The target is a carbohydrate-binding domain-containing protein from Mucilaginibacter: MIKKVNSYFVSPENDFQDIALMFNNAEKCQIDQLLWSNSGYFPGVEFNIAYTTDAILLKYFVKEKYAVARHTEVNDLVYKDSCVEFFLSFNNGRSYYNLEFNCIGTPYCAYGMDRHNRVELPVDVVKQIVLLNDIKKVEKQDYTEWEIALLIPFKVFVHDHITSLKGCECKANFYKCGEETPEPHYLSWNNIINSEPDFHLPQFFGTINFV

The starting design is a 65-residue minibinder: MDKVQRNRLERDGASVEVSGPGDEARVELVHRRADSSVDDVRIPAADGRARWPEIVRKIDPELFA

The two are predicted to dock like this:
Amino acid sequence: MIKKVNSYFVSPENDFQDIALMFNNAEKCQIDQLLWSNSGYFPGVEFNIAYTTDAILLKYFVKEKYAVARHTEVNDLVYKDSCVEFFLSFNNGRSYYNLEFNCIGTPYCAYGMDRHNRVELPVDVVKQIVLLNDIKKVEKQDYTEWEIALLIPFKVFVHDHITSLKGCECKANFYKCGEETPEPHYLSWNNIINSEPDFHLPQFFGTINFV
Amino acid sequence: MDKVQRNRLERDGASVEVSGPGDEARVELVHRRADSSVDDVRIPAADGRARWPEIVRKIDPELFA
């Protein structure tokens, strides 16, 4: 079964912060496929996605027991932390970008054909991604809530020439992980069938319709 | 579209926020206590964004554990 999500156009006249607030009350997709689990630990993860004339707008909503962010430099290995990920292909999965962010906003961004044949995006390109990051720990609650809203300019996709997404269909998936957290976990939006942990399987991507 | 970056951490009624473009970033630390007092701490805007991990480590070291 292949999941699909519509990404609706948002006028570039809106401020990014206002759009991120609108996402709080909009319909959300669930990252609800629990993968390679030994313990059954299942954090709550949702997202919504929109686009403008020159950017993708993406917001994740996370509720998890252990929020961890040990990595602090651009293109550090953030998948070891409390991490959300966006994998996107403009060419039917023949190659794809992986944009990854831990719960304090540290990014890892790369491009390639598969897990082992990838190049990191230049640091100055990665820094063009604008983020709104909120972490909340509530007294007497045994969990952390955190959110990250991302404005991803099309010019970040340096291996492509994206001028418009209106009417386009792209292969993509959305993930949550925490490989070196106290409760290691892997979640996906569209399901993955694989014997070993591996998010780099574009045959399992779902679909984004930029309507 | 206004593209101001923001990082915010709230823990046990205290919060800290770094916002704004690079050298113009502003950091505000807001503490809330049972007595409703609020404290502000500011650092130079030029340093706020680069220091976000250091600020987080001071407020919530458990994130780095």
């Amino acid at each position: 079964m292949i999941k699909k999500v519509n990404s609706y156009f948002v006028s570039p006249e809106n401020d990014f912060q206002d759009i991120a607030l609108m996402f709080n009350n909009a319909e959300k997709c669930q990252i609800d496929q629990l993968l390679w689990s030994n313990s059954g630990y299942f954090p709550g993860v949702e997202f919504n996605i929109a686009y403008t004339t020159d950017a993708i707008l993406l917001k994740y909503f996370v509720k998890e027991k252990y929020a961890v962010a040990r990595h602090t430099e651009v293109n550090d290995l953030v998948y070891k932390d409390s991490c959300v990920e966006f994998f996107l292909s403009f060419n039917n999965g023949r190659s794809y970008y992986n944009l990854e962010f831990n719960c304090i906003g540290t990014p890892y961004c790369a491009y390639g054909m598969d897990r082992h044949n990838r190049v990191e995006l230049p640091v100055d390109v990665v820094k063009q991604i604008v983020l709104l990051n909120d972490i909340k720990k509530v007294e007497k609650q045994d969990y952390t809530e955190w959110e990250i809203a991302l404005l991803i300019p099309f010019k970040v996709f340096v291996h492509d020439h994206i001028t418009s997404l209106k009417g386009c269909e792209c292969k993509a998936n959305f993930y949550k992980c925490g490989e070196e957290t106290p409760e290691p976990h892997y979640l996906s939006w569209n399901n993955i069938i694989n014997s070993e942990p591996d998010f780099h399987l574009p045959q399992f991507f779902g679909t984004i319709n930029f309507v | 579209m206004d593209k101001v970056q923001r990082n915010r951490l709230e823990r046990d009624g205290a919060s800290v926020e770094v916002s704004g473009p690079g050298d113009e970033a502003r950091v505000e630390l807001v503490h809330r206590r049972a007595d409703s007092s609020v404290d502000d701490v500011r650092i130079p805007a030029a340093d706020g964004r680069a220091r976000w991990p250091e600020i987080v480590r001071k407020i919530d070291p458990e994130l780095f554990a």

The site centers on the target strand from L131 to K137, which pairs with the binder's first strand through backbone hydrogen bonds. At the binder's N-terminus, M1 rests against a largely hydrophobic patch that includes target F16 and I19. The binder's helix lies over target T72 and I104, and its C-terminal tail follows the target loop from A67 to R70.

All structures and effects on binding here come from a prediction model, not from experiments. Each mutant is compared with the parent sequence, the best design up to that point, and every swap is in the binder.

## Mutant 1: D2E+R11Y

What happens when an acid near the N-terminus is lengthened and a first-strand arginine becomes aromatic?

Result: D2E+R11Y is predicted to be tolerated, with no gain, and the parent sequence stays. Binder D2 sits near target D15, and binder R11 near target K137, both pairings of like charge. E2 and Y11 pack on the same partners without those close approaches, and E2 keeps the backbone hydrogen bond to target F16. Relieving these apparent repulsions seems to count for little.

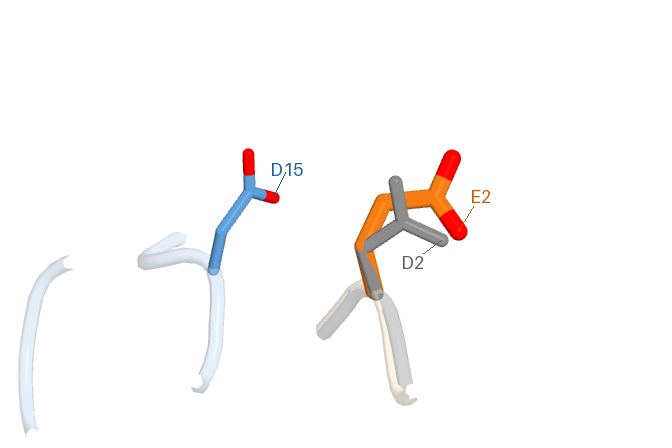
D2E beside target D15, with the old side chain in gray, the new one in orange and the target in blue. In every panel, a dashed line is a polar contact in that particular model; a bond that most other predictions lack is treated as absent in the text.

## Mutant 2: K3Q+R6E

How does the binder respond to losing one positive charge and reversing another?

Result: K3Q+R6E is predicted to diminish binding and is dropped. In the parent sequence, K3 leans on target L151, while R6 packs against target L132, forms a salt bridge with D134 and bonds through its backbone to L131 and N133. The model cannot place the mutant reliably. A glutamate facing target D134 would plausibly turn attraction into repulsion, though K3Q may contribute.

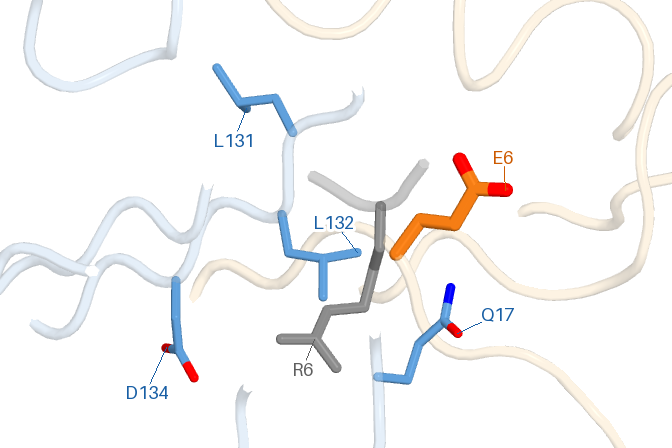
R6E with target Q17, L131, L132 and D134.

## Mutant 3: Q5N+P53L

What comes of a shorter amide in the first strand and a leucine for the proline in the helix?

Result: Q5N+P53L is predicted to boost binding greatly, and this mutant becomes the parent sequence. Binder Q5 only rests against target L131, whereas N5 hydrogen-bonds to its backbone. L53 touches target T72 as the proline does, but no longer I104.

Elsewhere, binder R49 gains hydrogen bonds to target T106 and the I104 backbone. Binder W52 loses its bond to that backbone, V56 leaves target I104, and binder D2 loses its bond to target F16. Asparagine may have the better reach, and removing proline may let the helix settle differently, but neither swap can be credited alone.

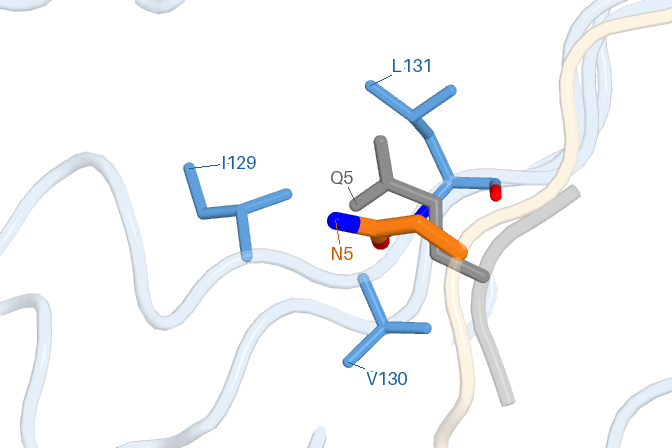
Q5N with target I129, V130 and L131.

## Mutant 4: S36G

Does removing a serine side chain from the binder's fourth strand matter?

Result: S36G is predicted to be harmless but brings no advantage, so it is not adopted here. Neither serine nor glycine has a lasting contact with the target, which fits the unchanged outcome.

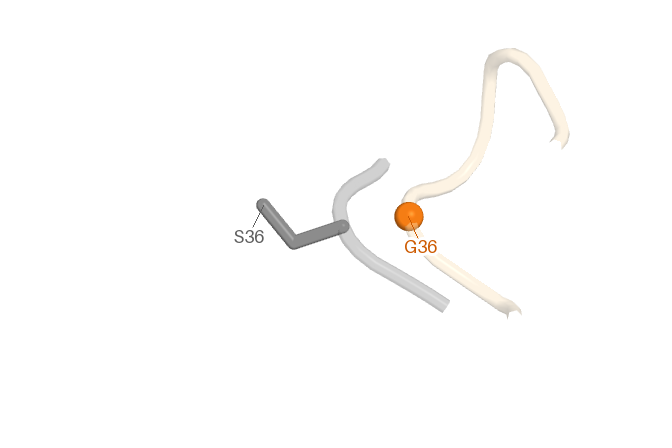
S36G, with no target residue near enough to draw.

## Mutant 5: S36G+V56A

What if the same glycine comes with a smaller side chain in the helix?

Result: S36G+V56A is computed to be favorable, and both swaps enter the parent sequence. Neither position steadily touches the target before or after. Binder N5 now packs on target V130, and binder R11 on target K137 despite their like charges, while binder R49 gives up its bond to the target I104 backbone.

Since S36G alone is neutral, V56A is the likely cause, by itself or together with the glycine. Alanine suits a helix better than valine does, but direct contacts do not explain the gain.

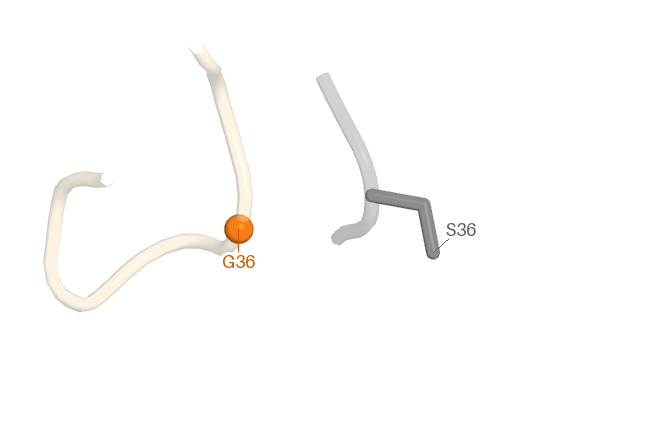
S36G, with the earlier binder overlaid on the mutant's pose and no target residue within drawing range.

## Mutant 6: L9K+L63F

What follows when a strand leucine becomes charged and a tail leucine becomes aromatic?

Result: L9K+L63F is predicted to be severely damaging and is discarded. Binder L9 covers target I135, and binder L63 lies against target A67, V68 and A69, with a backbone bond to A69. The mutant has no dependable placement. Burying a lysine against isoleucine would probably be costly, and phenylalanine may crowd the loop, but this pair cannot separate the two effects.

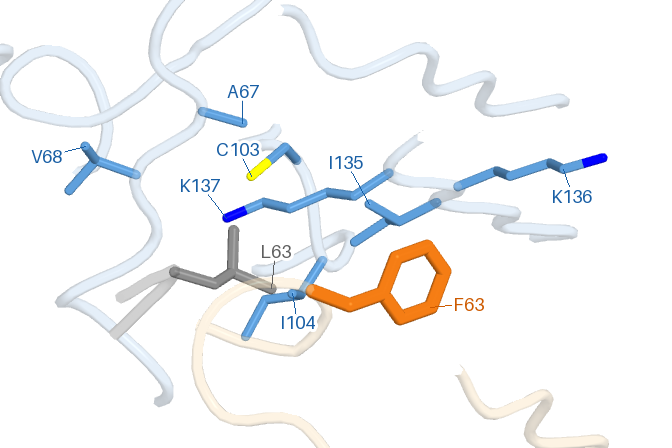
L63F overlaid on the parent's pose, near target A67, V68, C103, I104 and I135 to K137.

## Mutant 7: L53K+D60E

How do a lysine in the helix and a longer acid in the tail fare?

Result: L53K+D60E is predicted to be tolerated, leaving the parent sequence as it is. K53 packs on target T72 just as leucine does, presumably through its hydrocarbon stem. Binder D60 only grazes target K137, whereas E60 forms a salt bridge with it.

Binder R11 also gains a salt bridge to target E139, but binder R49 loses its bond to the target T72 backbone and binder F64 comes off target I104. The gains and losses may cancel, and salt bridges often add little where water competes for the charges.

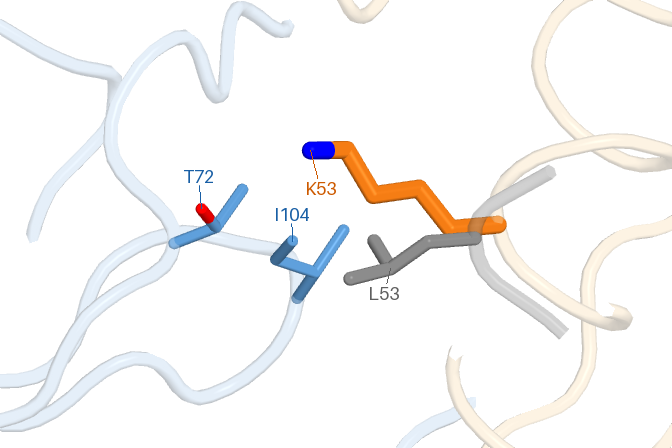
L53K with target T72 and I104.

## Mutant 8: E62D+L63K

What is the effect of a shorter acid and a lysine side by side in the tail?

Result: E62D+L63K is far less likely to bind, by the model, and is set aside. Binder E62 merely brushes target A67 and K137, while binder L63 sits on the nonpolar stretch from target A67 to A69. No trustworthy pose emerges for the mutant. Those small hydrophobic side chains offer a charge no partner, making L63K the likelier culprit, although it is not tested alone.

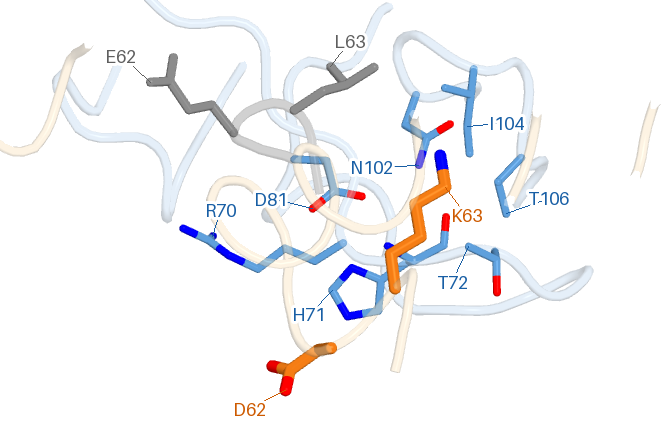
E62D+L63K overlaid on the parent's pose, with target R70, H71, T72, D81, N102, I104 and T106.

## Mutant 9: N5E+A65I

What does an acid at position 5 do, alongside a bulkier C-terminal residue?

Result: N5E+A65I is computed to be unfavorable and is not kept. Binder N5 packs on target V130 and bonds to the L131 backbone, but E5 only rests against L131. Binder position 65 holds its backbone bond to target R70 with either side chain, and binder R49 regains a bond to the target I104 backbone. The visible loss is at position 5, which suggests that N5E carries the cost.

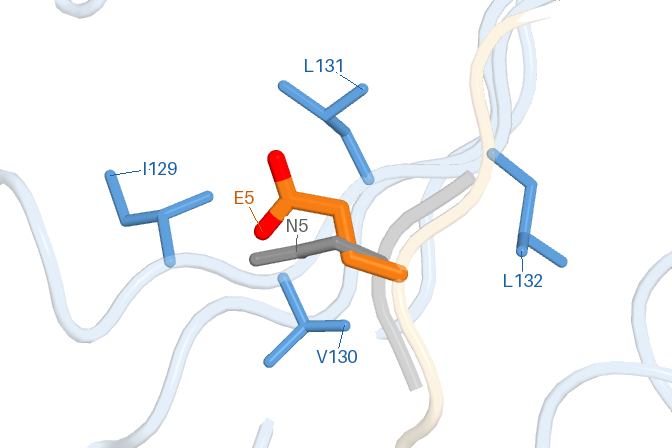
N5E with target I129, V130, L131 and L132.

## Mutant 10: N7T+E62Q

What changes with a threonine in the first strand and a neutral amide in the tail?

Result: N7T+E62Q is predicted to be harmless, and the parent sequence is retained. Binder N7 hydrogen-bonds to target N133 and the I104 backbone, whereas T7 simply packs on N133. Q62, like E62, hardly reaches target A67 and K137, and binder R49 loses its bond to target T72. The bonds from N7 appear dispensable, perhaps because threonine sits well in a strand.

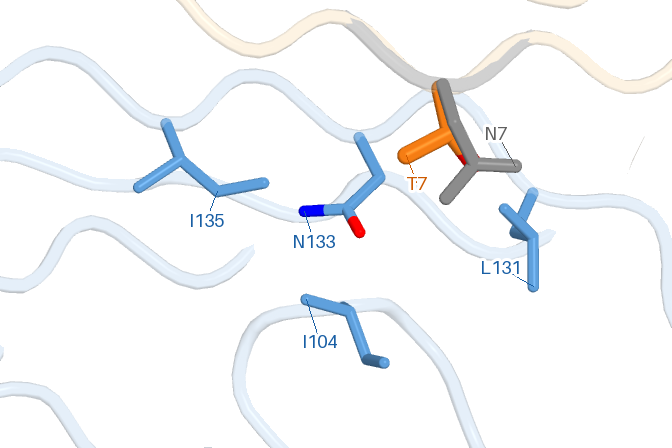
N7T with target I104, L131, N133 and I135.

## Mutant 11: N7L+L63I

What if position 7 turns hydrophobic while the tail leucine becomes its isomer?

Result: N7L+L63I is predicted to be tolerated, without benefit, and is not carried forward. L7 exchanges the asparagine's hydrogen bonds for packing on target I135. I63 keeps the backbone bond to target A69, but its packing also moves to I135.

The whole binder shifts. Its V4 gains backbone bonds to target L131 and N133, while its M1 loses touch with target P12 and N14. This looks like a different fit of similar quality.

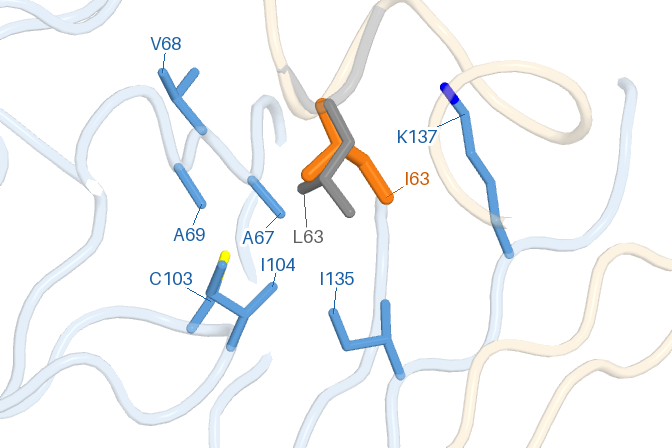
L63I with target A67 to A69, C103, I104, I135 and K137.

## Mutant 12: N5Q+L63F

How does phenylalanine at position 63 fare when paired with glutamine at position 5?

Result: N5Q+L63F is predicted to be harmful, so the parent sequence stands. Q5 still touches target V130 but lacks the bond to the L131 backbone. F63 keeps target A67 and A69, leaves V68 and reaches C103, I104 and I135, while binder R49 loses its bond to target T72.

Broader packing therefore does not guarantee a better prediction. The loss at position 5 agrees with mutants 3 and 9, though the ring may share the blame. Because F63 can be placed here, L9K becomes the stronger suspect in mutant 6.

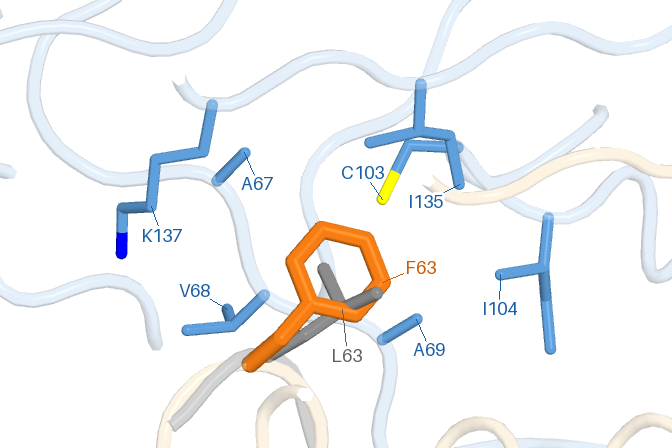
L63F with target A67 to A69, C103, I104, I135 and K137.

## Mutant 13: M1H+R6H

What happens with histidine at both positions 1 and 6?

Result: M1H+R6H is predicted to diminish binding sharply and is rejected. Binder M1 has a backbone bond to target P12 and nestles among P12, N14, D15, F16, I19 and L151. Binder R6 lies across target L132 and pairs with D134. The model finds no convincing arrangement for the mutant. Histidine is more rigid and polar than methionine, and is shorter than arginine and mostly uncharged, so either swap could be responsible.

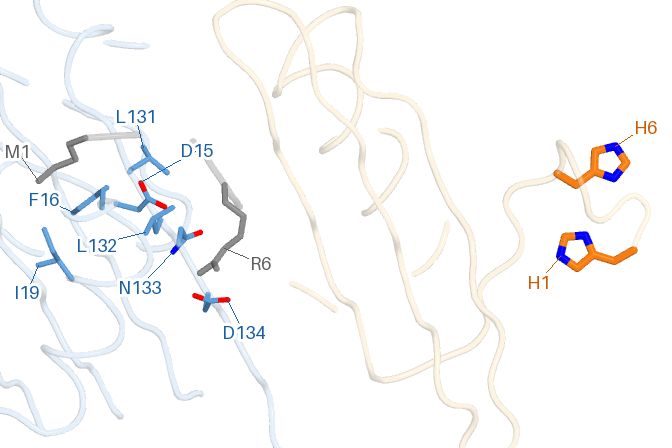
M1H+R6H overlaid on the parent's pose, with target D15, F16, I19 and L131 to D134.

## Mutant 14: R6G+F64S

What comes of making two large side chains small?

Result: R6G+F64S is computed to be strongly unfavorable and is left behind. G6 keeps none of the arginine's steady contacts, including its backbone bonds to target L131 and N133. S64 loses the phenylalanine's packing on target I104. The binder shifts, and its D2 and N5 slip off target D15 and V130, respectively.

Glycine may loosen the strand as well as remove the salt bridge to target D134. Mutants 2 and 13 also point to R6, although it never changes alone.

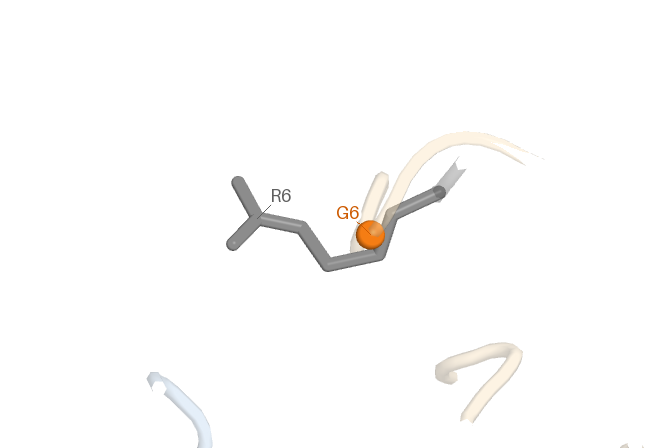
R6G, with the parent overlaid on the mutant's pose and no target residue close enough to show.

## Mutant 15: G22V

Does it matter if a loop glycine gains a branched side chain?

Result: G22V is predicted to be highly advantageous and joins the parent sequence. Binder G22 has no stable contact, whereas V22 packs against target V130, and binder M1 gains contact with target T52. As the only swap, G22V earns the credit. Valine against valine plausibly extends the hydrophobic contact beside the paired strands.

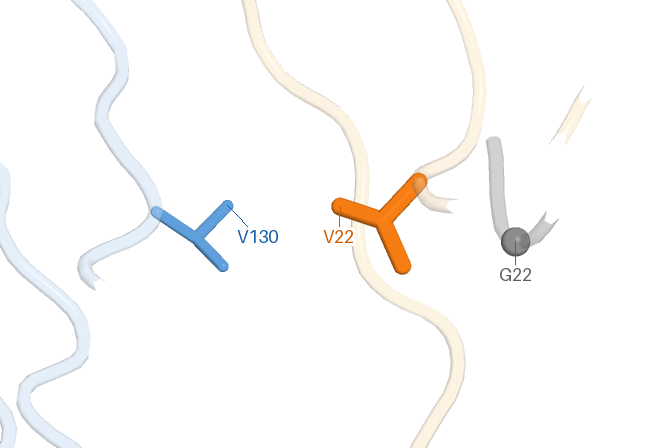
G22V beside target V130, with the earlier binder overlaid on the mutant's pose.

## The resulting design

The best design overall is mutant 15, which carries Q5N+G22V+S36G+P53L+V56A: MDKVNRNRLERDGASVEVSGPVDEARVELVHRRADGSVDDVRIPAADGRARWLEIARKIDPELFA

By the model, it is far more likely to bind than the starting design, and its interface is predicted with confidence.

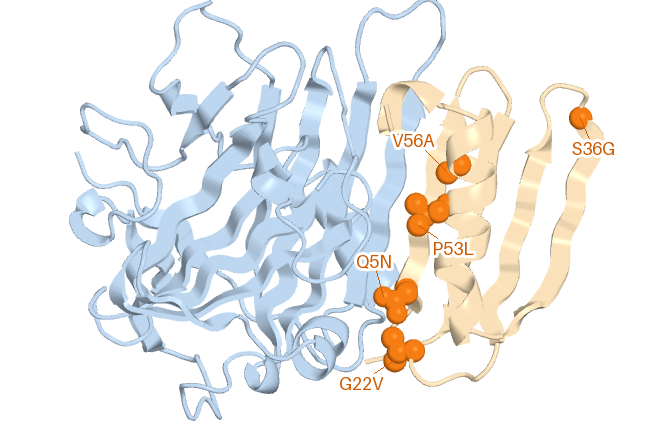
The final complex, with the target in pale blue, the binder in pale orange and the side chains that differ from the start as orange spheres.

## What this target wants

The predictions favor a binder strand that pairs with target L131 to K137. Along it, they prefer a short amide at binder position 5 for the target L131 backbone, arginine at 6 for target L132 and D134, and a hydrophobic side chain at 9 for target I135. Around the strand, they favor methionine at binder position 1 near target F16 and I19, valine at 22 against target V130, an aliphatic residue at 63 by target A69, and phenylalanine at 64 on target I104. In the helix, binder R49 bonds to target T72 and T106, leucine or lysine serves at 53, and alanine is preferred to valine at 56. Valine at 22 has the cleanest support, since most other preferences are inferred from paired swaps.

Binder positions 2, 7, 11, 36 and 60 accept the swaps tried, and mutants that add salt bridges or ease like-charge pairings show no predicted gain. The predictions argue against a charge at binder position 9 or 63, a longer side chain at 5, and the loss of arginine at 6.